The target is a phage tail family protein from Piscirickettsia salmonis.

Target sequence: MPLSASFSHFRYARFKVILNRFDAQYTPELQELTCTFDVPETIYNVDNFPVSAAGSTYIFPEPMQQKVIVIATIQSGAAGDQVQVNKSLTQATVNIFDKDGTAKTGEVDLYIGGH

Starting antibody Fv, with its heavy chain (HC) and light chain (LC) each numbered sequentially: VH: QVQLPESGPRLVKPSETLSLTCSVSGESISDSVYNWTWIRQHPGKGLEWIGNILHDGSTDYSPSLKTRLTISIDTSKNQFYLRLNSATAADTAVYYCARYLMAYIKGRWRPVIDSVWGQGTTVTVSS VL: DIVMTQSPLSLPVTPGEPASISCRSSQSLRVLKYLSLLDWYLQKPGQSPQLLIYLSSIRASGVPDRFSGSGSGTYFTLKISRVEAEDVGVYYCMQNYEYPYTFGQGTKVEIK

Modelled complex:
């Protein structure tokens, strides 16, 4: 039987199951206990995020719990420009390189998702 | 590897100008992500933030020093500078240059990560 | 100016044991729901300060995981889960919430 509750910030949950006997001829048994947690996805979007030649860092408004996906799309680059992202649960650092591998400035649109 | 050696006169007479240079190697001082910072440590005491400069020459100064303080940058030499006019014995300290990385936090760029400090230079203000 | 107050000012430690240093600010340093603009530095004897923790709880690159920062708002704690001999020195908290940036007085950690 699923528990329905509003959980905002927790590291663990504790549940208590009480087995009562309504008839002395019978002993209640717990056949199965299933606990389901519904964890919402977190999404951040940043348009025209400026990127310096040394790289630029976006600190997430809330840290991710276990998974981070970062998509960065170059908005003002030349043909052959490439994006590199270095990410963690708390932040993403973006670099742009030209076709020759030289670091450069630019702008990206950032899409950051995770849970 | 970024390095930030401080240099300048180690002895300054009272009322004269304390002048220091931070020479940056391993990183380009002209990148907008860097916050170029001066900090000092008084003898037997803690640390005091002096001020900072960005690549475009914009500065922030400690209010207690602002009237005597100039921080400047020379991108062609990859250096930034500290000038503190009208030196007194209270200005005796170890002076550090430091670099902070700017990061985007809640819609603002702030100098919040990956600080690197120079080795420090002792300046004595004495007759 | 934001006043930063550290406790204790002197902390004798035994290697292998945990240690804890607190820092209190005269106003809230909170910038994000769980993060505050508070750094922790270690100045080992004869060295310049080195960053340990930024944004109150994020470990700087290369810092051992025995160091952790916690707290939010006005009260912050640096913990060392198992003190090593190389951890001796003076620990400083610093706020970079508003100018002028200000430091705590320092906590001297030494082997007893």
């Amino acid at each position: 039987m699923p528990l329905s509750a509003s959980f905002s910030h927790f590291r663990y949950a504790r549940f208590k199951v009480i087995l009562n006997r309504f008839d002395a001829q019978y002993t209640p048994e717990l056949q199965e206990l299933t606990c389901t947690f519904d964890v919402p996805e977190t999404i951040y979007n940043v348009d025209n995020f400026p990127v310096s030649a040394a790289g630029s860092t976006y600190i997430f408004p809330e840290p991710m719990q276990q998974k981070v996906i970062v998509i960065a799309t170059i908005q003002s680059g030349a043909a052959g420009d490439q994006v590199q992202v270095n990410k963690s649960l708390t932040q993403a650092t973006v670099n742009i390189f030209d076709k020759d591998g030289t670091a450069k400035t630019g702008e990206v649109d950032l899409y950051i998702g995770g849970h | 590897q970024v390095q930030l050696p401080e240099s300048g006169p180690r002895l300054v007479k009272p009322s004269e100008t304390l002048s220091l240079t931070c020479s940056v190697s391993g990183e380009s001082i002209s990148d907008s992500v860097y916050n170029w910072t001066w900090i000092r440590q008084h003898p037997g005491k803690g640390l005091e933030w002096i001020g900072n400069i960005l690549h475009d020459g914009s500065t922030d100064y400690s209010p207690s020093l602002k009237t005597r303080l100039t921080i400047s940058i020379d991108t062609s030499k990859n250096q930034f500078y500290l000038r503190l006019n009208s030196a007194t014995a209270a200005d005796t300290a170890v002076y550090y240059c430091a670099r902070y990385l700017m990061a985007y936090i809640k819609g603002r760029w702030r100098p919040v990560i990956d600080s690197v400090w120079g080795q420090g230079t002792t300046v004595t203000v004495s007759s | 100016d934001i006043v930063m107050t550290q406790s204790p000012l002197s902390l004798p430690v035994t290697p292998g044991e945990p240690a804890s240093i607190s820092c209190r600010s005269s106003q809230s340093l909170r910038v994000l729901k769980y993060l505050s603009l508070l750094d922790w530095y270690l100045q080992k004897p004869g060295q310049s300060p080195q960053l340990l923790i930024y944004l109150s709880s994020i470990r700087a690159s290369g810092v051992p995981d025995r160091f952790s920062g916690s707290g939010s708002g006005t009260y912050f704690t640096l913990k060392i889960s198992r003190v090593e001999a190389e951890d001796v020195g003076v620990y400083y908290c610093m706020q970079n919430y508003e100018y002028p940036y200000t430091f705590g007085q320092g906590t001297k950690v030494e082997i007893k």

All structures and effects on binding described here are computed predictions, not measurements.

## Candidate 1: HC S115A

HC Ser115 lies in CDR-H3 and makes no stable contact with the target. Replacing it with alanine is predicted to be neutral, so the starting design is kept. Alanine makes no contact either, and the hydroxyl appears dispensable in this background.

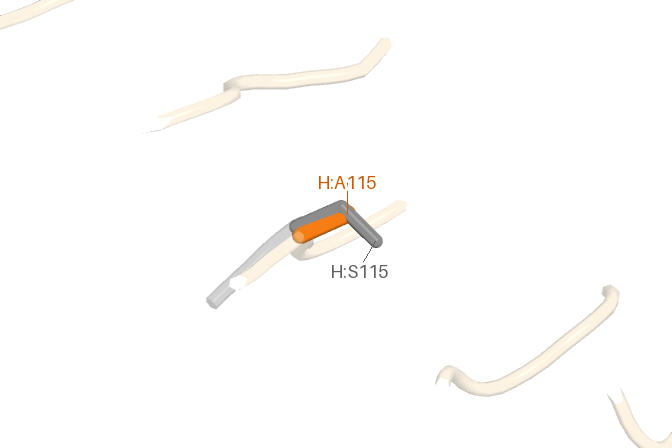
HC S115A is shown with the old side chain in gray and the new in orange; target residues, blue in close-ups, are too distant to appear here. Only one of the repeated predictions is pictured each time, with dashes for its possible hydrogen bonds; some don't hold up in repeat predictions, and the text doesn't count them.

## Candidate 2: HC G107N

Asparagine replaces HC Gly107, a CDR-H3 residue with no lasting target contact. The candidate scores above the starting design, and G107N is carried forward.

HC Asn107 does not engage the target itself, but the light chain's contacts change. LC Tyr34 gains a hydrogen bond to the backbone of target Phe60 and packs against target Thr90, while LC Ile58 loses its packing on that threonine. Asparagine allows less backbone freedom than glycine, so it may favor a loop shape that seats the Fv differently.

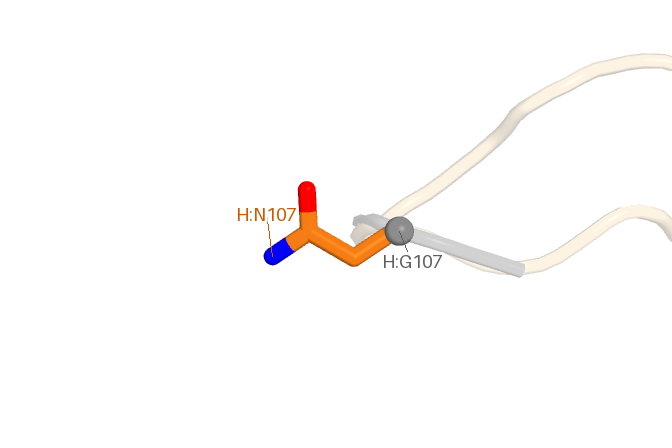
HC G107N is shown, with no target residue near enough to draw.

## Candidate 3: HC D114I/LC Y101F

This pair removes a charge at HC Asp114 in CDR-H3 and a hydroxyl at LC Tyr101 in CDR-L3, neither of which contacts the target consistently. It is predicted to bind worse than the best design so far and is dropped.

The new side chains add no contacts, and HC Ile113 loses its packing against target Thr57. Replacing the adjacent aspartate may disturb the base of CDR-H3, although the effects of the two substitutions cannot be separated.

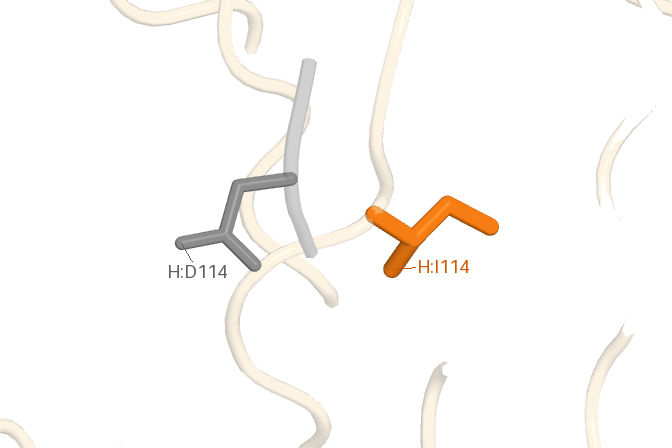
HC D114I is shown with the old binder laid onto the new pose and no target residue in range.

## Candidate 4: HC I113S

HC Ile113, the CDR-H3 residue resting against target Thr57, becomes serine. The substitution is predicted to be deleterious and is not kept. Serine fails to maintain the contact, probably because its short, polar side chain cannot supply the nonpolar surface that isoleucine offers the threonine.

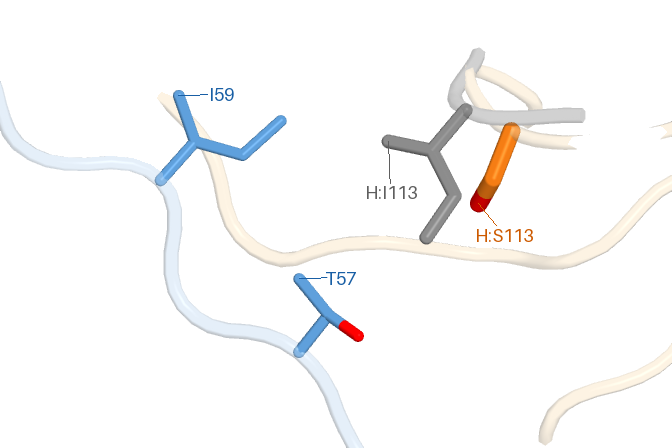
HC I113S is shown beside target Thr57 and Ile59.

## Candidate 5: LC I58L

In CDR-L2, LC Ile58 only grazes target Thr90 and Gln91. With leucine in its place, the candidate scores level with the best design so far, which is retained. Leucine brushes the same residues, suggesting that so loose a contact hardly distinguishes between the two isomers.

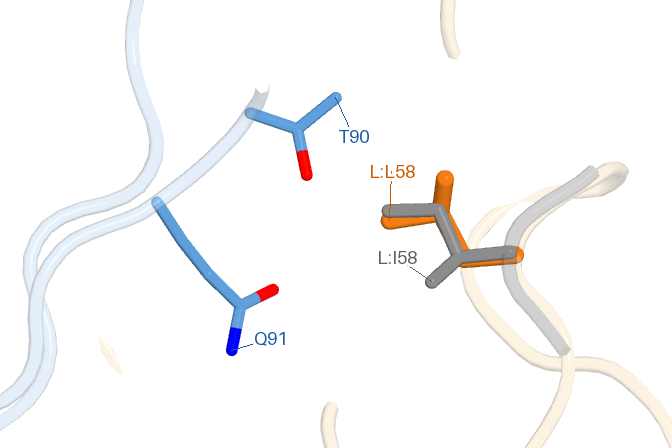
LC I58L is shown with target Thr90 and Gln91.

## Candidate 6: HC R110V

Valine replaces HC Arg110, which sits in CDR-H3 without a regular partner on the target. This candidate scores below the best design so far, so arginine stays.

Valine has no partner either, and the contacts do not explain the result. One possibility is that a small, β-branched residue alters the loop beside HC Trp109, which packs against target Phe49, Pro50 and Ser56.

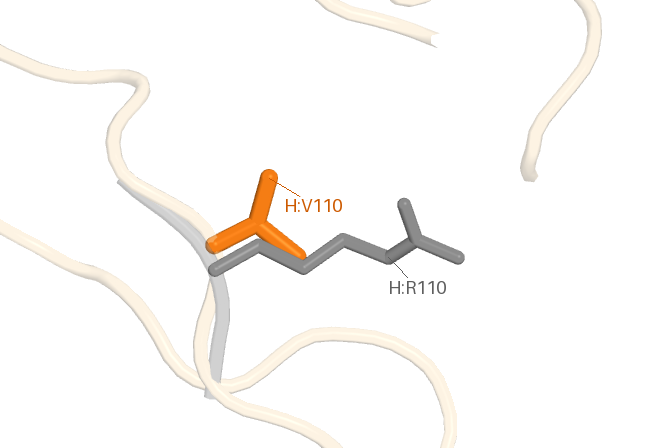
HC R110V is shown, with the target outside drawing range.

## Candidate 7: HC S115A

HC Ser115, still without a stable target contact, is changed to alanine again, now alongside HC Asn107. Here the substitution is predicted to be deleterious, and serine is kept.

Alanine remains off the target, but LC Tyr34 loses its hydrogen bond to target Phe60 and its packing against target Glu62 and Thr90, while LC Ile58 returns to that threonine. This largely reverses the rearrangement in candidate 2. The serine may indirectly support the newer arrangement, which would explain why it is dispensable in the starting design. A result in one background need not hold in another.

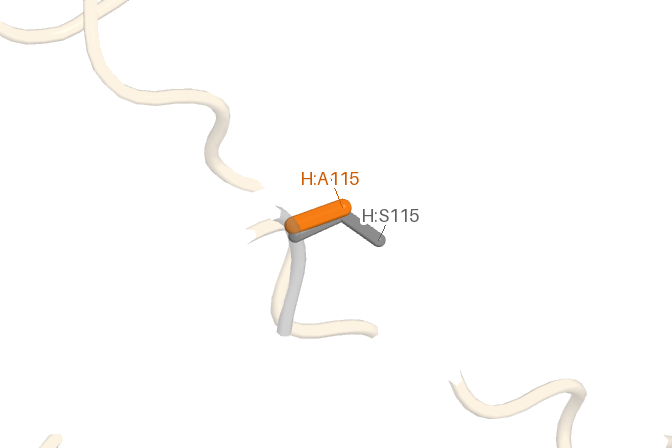
HC S115A is shown, with no target residue close by.

## Candidate 8: HC A103E/LC Y34F

HC Ala103 in CDR-H3, which packs against target Thr57 and Ile59, becomes glutamate. LC Tyr34 in CDR-L1, which hydrogen-bonds to the backbone of target Phe60 and lies against target Glu62, Pro63 and Thr90, becomes phenylalanine. The pair is predicted to bind far worse and is discarded.

The modelled complex is too uncertain for new contacts to be read. Glutamate plausibly forces bulk and charge into a snug site, and phenylalanine lacks tyrosine's hydrogen-bonding hydroxyl. Either change, or both, could be responsible.

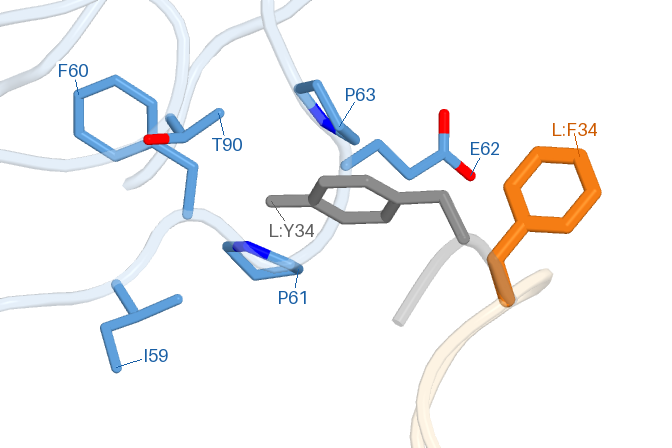
LC Y34F is shown among target Ile59, Phe60, Pro61, Glu62, Pro63 and Thr90.

## Candidate 9: HC Y104V

HC Tyr104 in CDR-H3 packs against target Phe49 and Tyr58, while its backbone hydrogen-bonds to that of target Thr57 and Ile59. With valine here, the candidate scores far below the best design so far, and tyrosine stays.

Valine keeps the same packing partners and backbone bonds. Elsewhere, LC Tyr34 loses its contacts with target Phe60, Glu62 and Thr90, and LC Lys33 comes to rest on target Glu62. The large ring probably fills this site and orients the Fv in a way valine cannot. Touching the same residues does not guarantee an equally good fit.

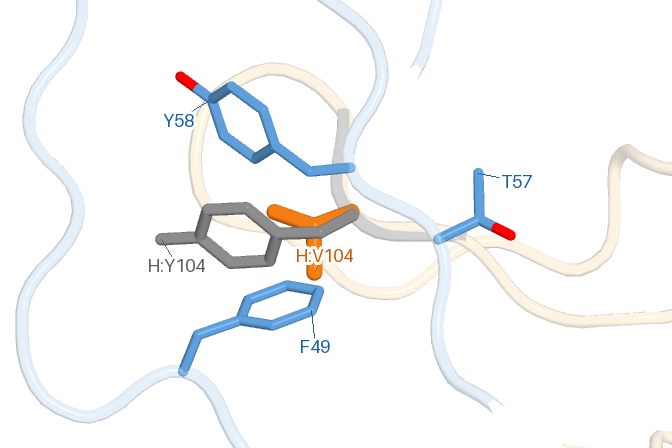
HC Y104V is shown against target Phe49, Thr57 and Tyr58.

## Candidate 10: LC K33G/I58L

Glycine replaces LC Lys33 in CDR-L1, which has no stable contact in the best design so far, and leucine replaces LC Ile58, which grazes target Thr90 and Gln91. Together they are predicted to be beneficial, and both are carried forward.

The contacts are essentially unchanged and offer no explanation. Since I58L alone is neutral in candidate 5, the gain likely comes from K33G or from the combination. Glycine might let the loop settle more easily around LC Tyr34.

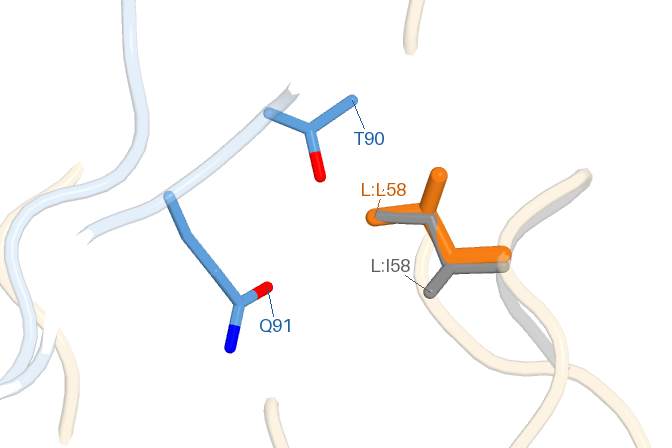
LC I58L is shown next to target Thr90 and Gln91.

## Candidate 11: HC L101K

HC Leu101, near the start of CDR-H3, has no lasting target contact and is changed to lysine. The candidate is predicted to bind better and becomes the best design so far.

HC Lys101 packs against target Ala54 and hydrogen-bonds to its backbone. Lysine's reach is the likely advantage: its methylene groups can lie along the small alanine while its amino group donates a hydrogen bond to an exposed carbonyl in this target loop.

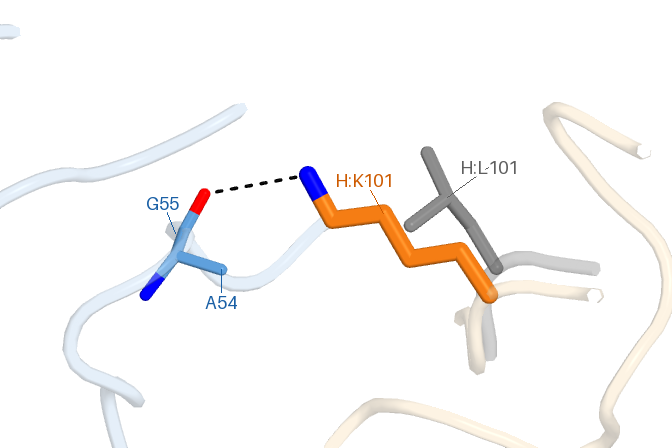
HC L101K is shown with target Ala54 and Gly55.

## Candidate 12: HC I29V/K106L

HC Ile29 in CDR-H1 is shortened to valine, and HC Lys106 in CDR-H3 becomes leucine. Neither original residue engages the target. The pair is predicted to be neutral and is not adopted. The replacements also make no contacts, which probably explains the tolerance.

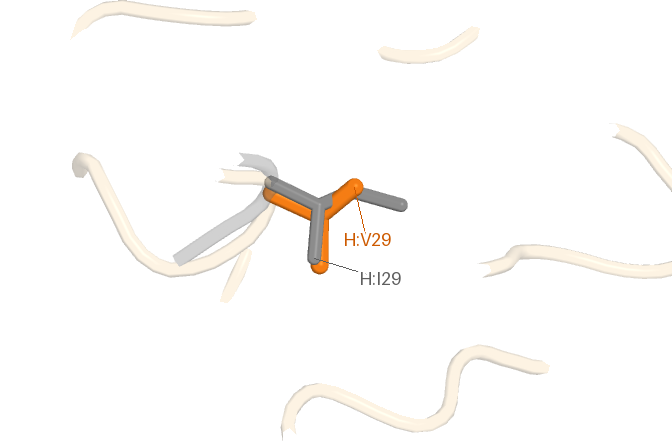
HC I29V is shown, with no target residue near enough to appear.

## Candidate 13: HC N35E/S58N

Glutamate replaces HC Asn35 in CDR-H1, and asparagine replaces HC Ser58 in CDR-H2, both positions without a stable target contact. The candidate scores about the same as the best design so far and is set aside. Neither new polar group finds a partner on the target.

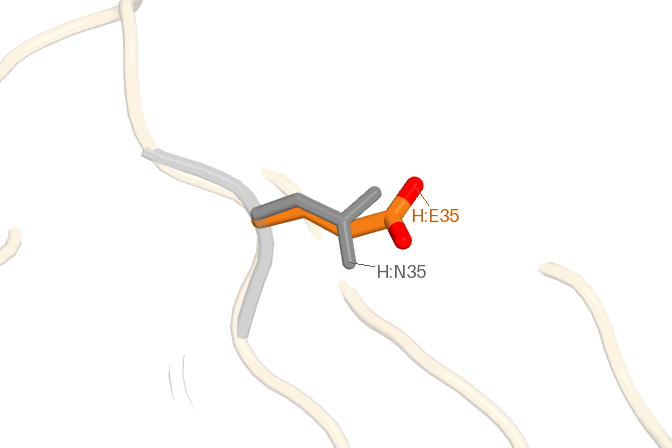
HC N35E is shown, with the target too distant to draw.

## Candidate 14: HC V112I

HC Val112 in CDR-H3, which makes no persistent target contact, is enlarged to isoleucine. Predicted binding is essentially unchanged, so valine stays. The extra carbon creates no contact, even though neighboring HC Ile113 reaches the target.

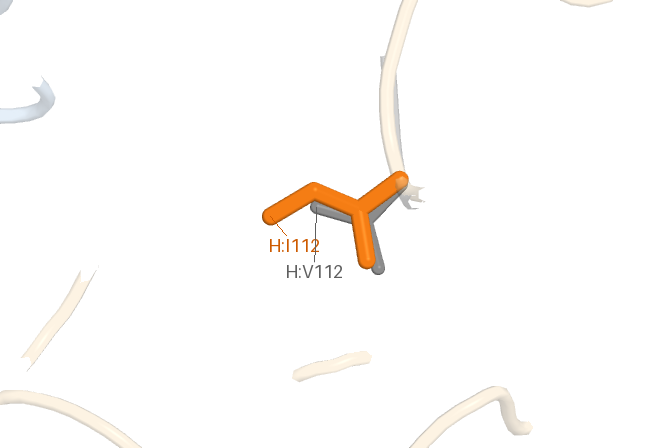
HC V112I is shown without any nearby target residue.

## Candidate 15: HC L54Y

Tyrosine replaces HC Leu54, a CDR-H2 residue that does not engage the target. This substitution is predicted to be neutral and is not kept. The ring gains no contact, suggesting that added bulk here has nothing to pack against.

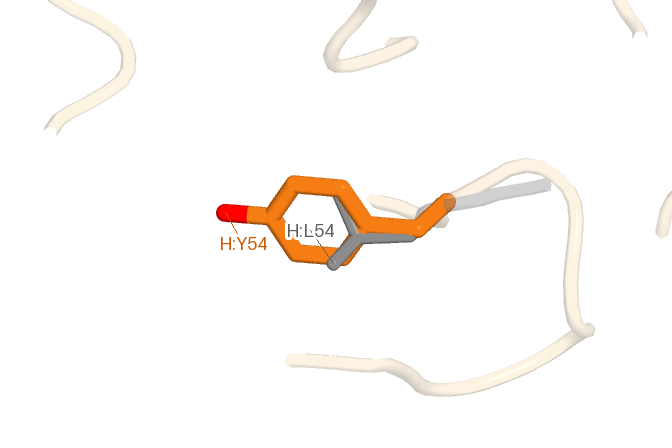
HC L54Y is shown, with no target residue in range.

## Candidate 16: HC K106L

HC Lys106, still without a target partner, is now changed to leucine on its own. The candidate scores on a par with the best design so far, and lysine is retained. Leucine makes no contact either, and as in candidate 12, the charge seems to matter little.

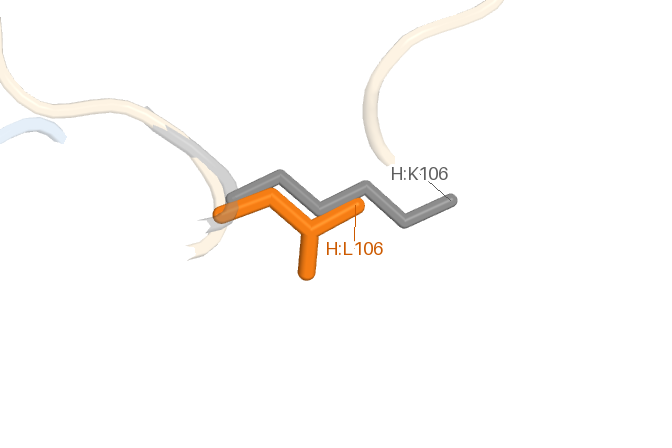
HC K106L is shown, with no target residue close enough to include.

## The final design and what the target favors

The best design overall is candidate 11, which carries HC L101K/G107N and LC K33G/I58L. It is predicted to bind far better than the starting design, and its interface is modelled with confidence.

Final sequence: VH: QVQLPESGPRLVKPSETLSLTCSVSGESISDSVYNWTWIRQHPGKGLEWIGNILHDGSTDYSPSLKTRLTISIDTSKNQFYLRLNSATAADTAVYYCARYKMAYIKNRWRPVIDSVWGQGTTVTVSS VL: DIVMTQSPLSLPVTPGEPASISCRSSQSLRVLGYLSLLDWYLQKPGQSPQLLIYLSSLRASGVPDRFSGSGSGTYFTLKISRVEAEDVGVYYCMQNYEYPYTFGQGTKVEIK

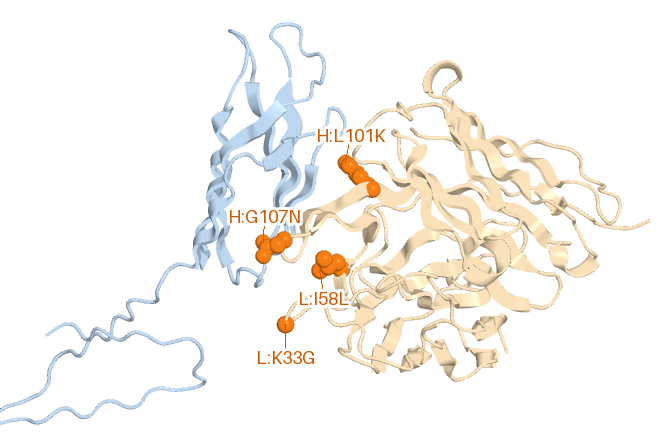
The final complex is shown with the target in pale blue, the binder in pale orange and the side chains that differ from the start as orange spheres.

The predictions favor a CDR-H3 that pairs backbone to backbone with the target strand from Thr57 to Ile59 and covers the surrounding surface with nonpolar side chains. HC Tyr104 and Trp109 supply aromatic rings around target Phe49, while small HC Ala103 and the larger HC Ile105 and Ile113 pack along the strand. Of these, HC positions 104 and 113 are tested singly, and both prefer the larger residue.

On one flank, the target loop from Ser52 to Ala54 suits hydrogen-bonding side chains, here HC Asp31 and the long HC Lys101, with packing from HC Val33 and Tyr34. On the other, LC Tyr34 offers a hydroxyl to the backbone of target Phe60 and a ring to target Pro61, Glu62, Pro63 and Thr90. LC Leu32, Leu55 and Leu58 add aliphatic packing, and the framework residue LC Tyr54 hydrogen-bonds to target Gln91.

The predictions disfavor shrinking HC Tyr104 or Ile113, and they disfavor the pairs HC A103E/LC Y34F and HC D114I/LC Y101F. Many substitutions away from the contacts are neutral, but those in CDR-H3 deserve care. Asparagine at HC 107, arginine at HC 110 and, once that asparagine is present, serine at HC 115 are all preferred to the alternatives tried, probably because they shape the loop that presents the contact residues.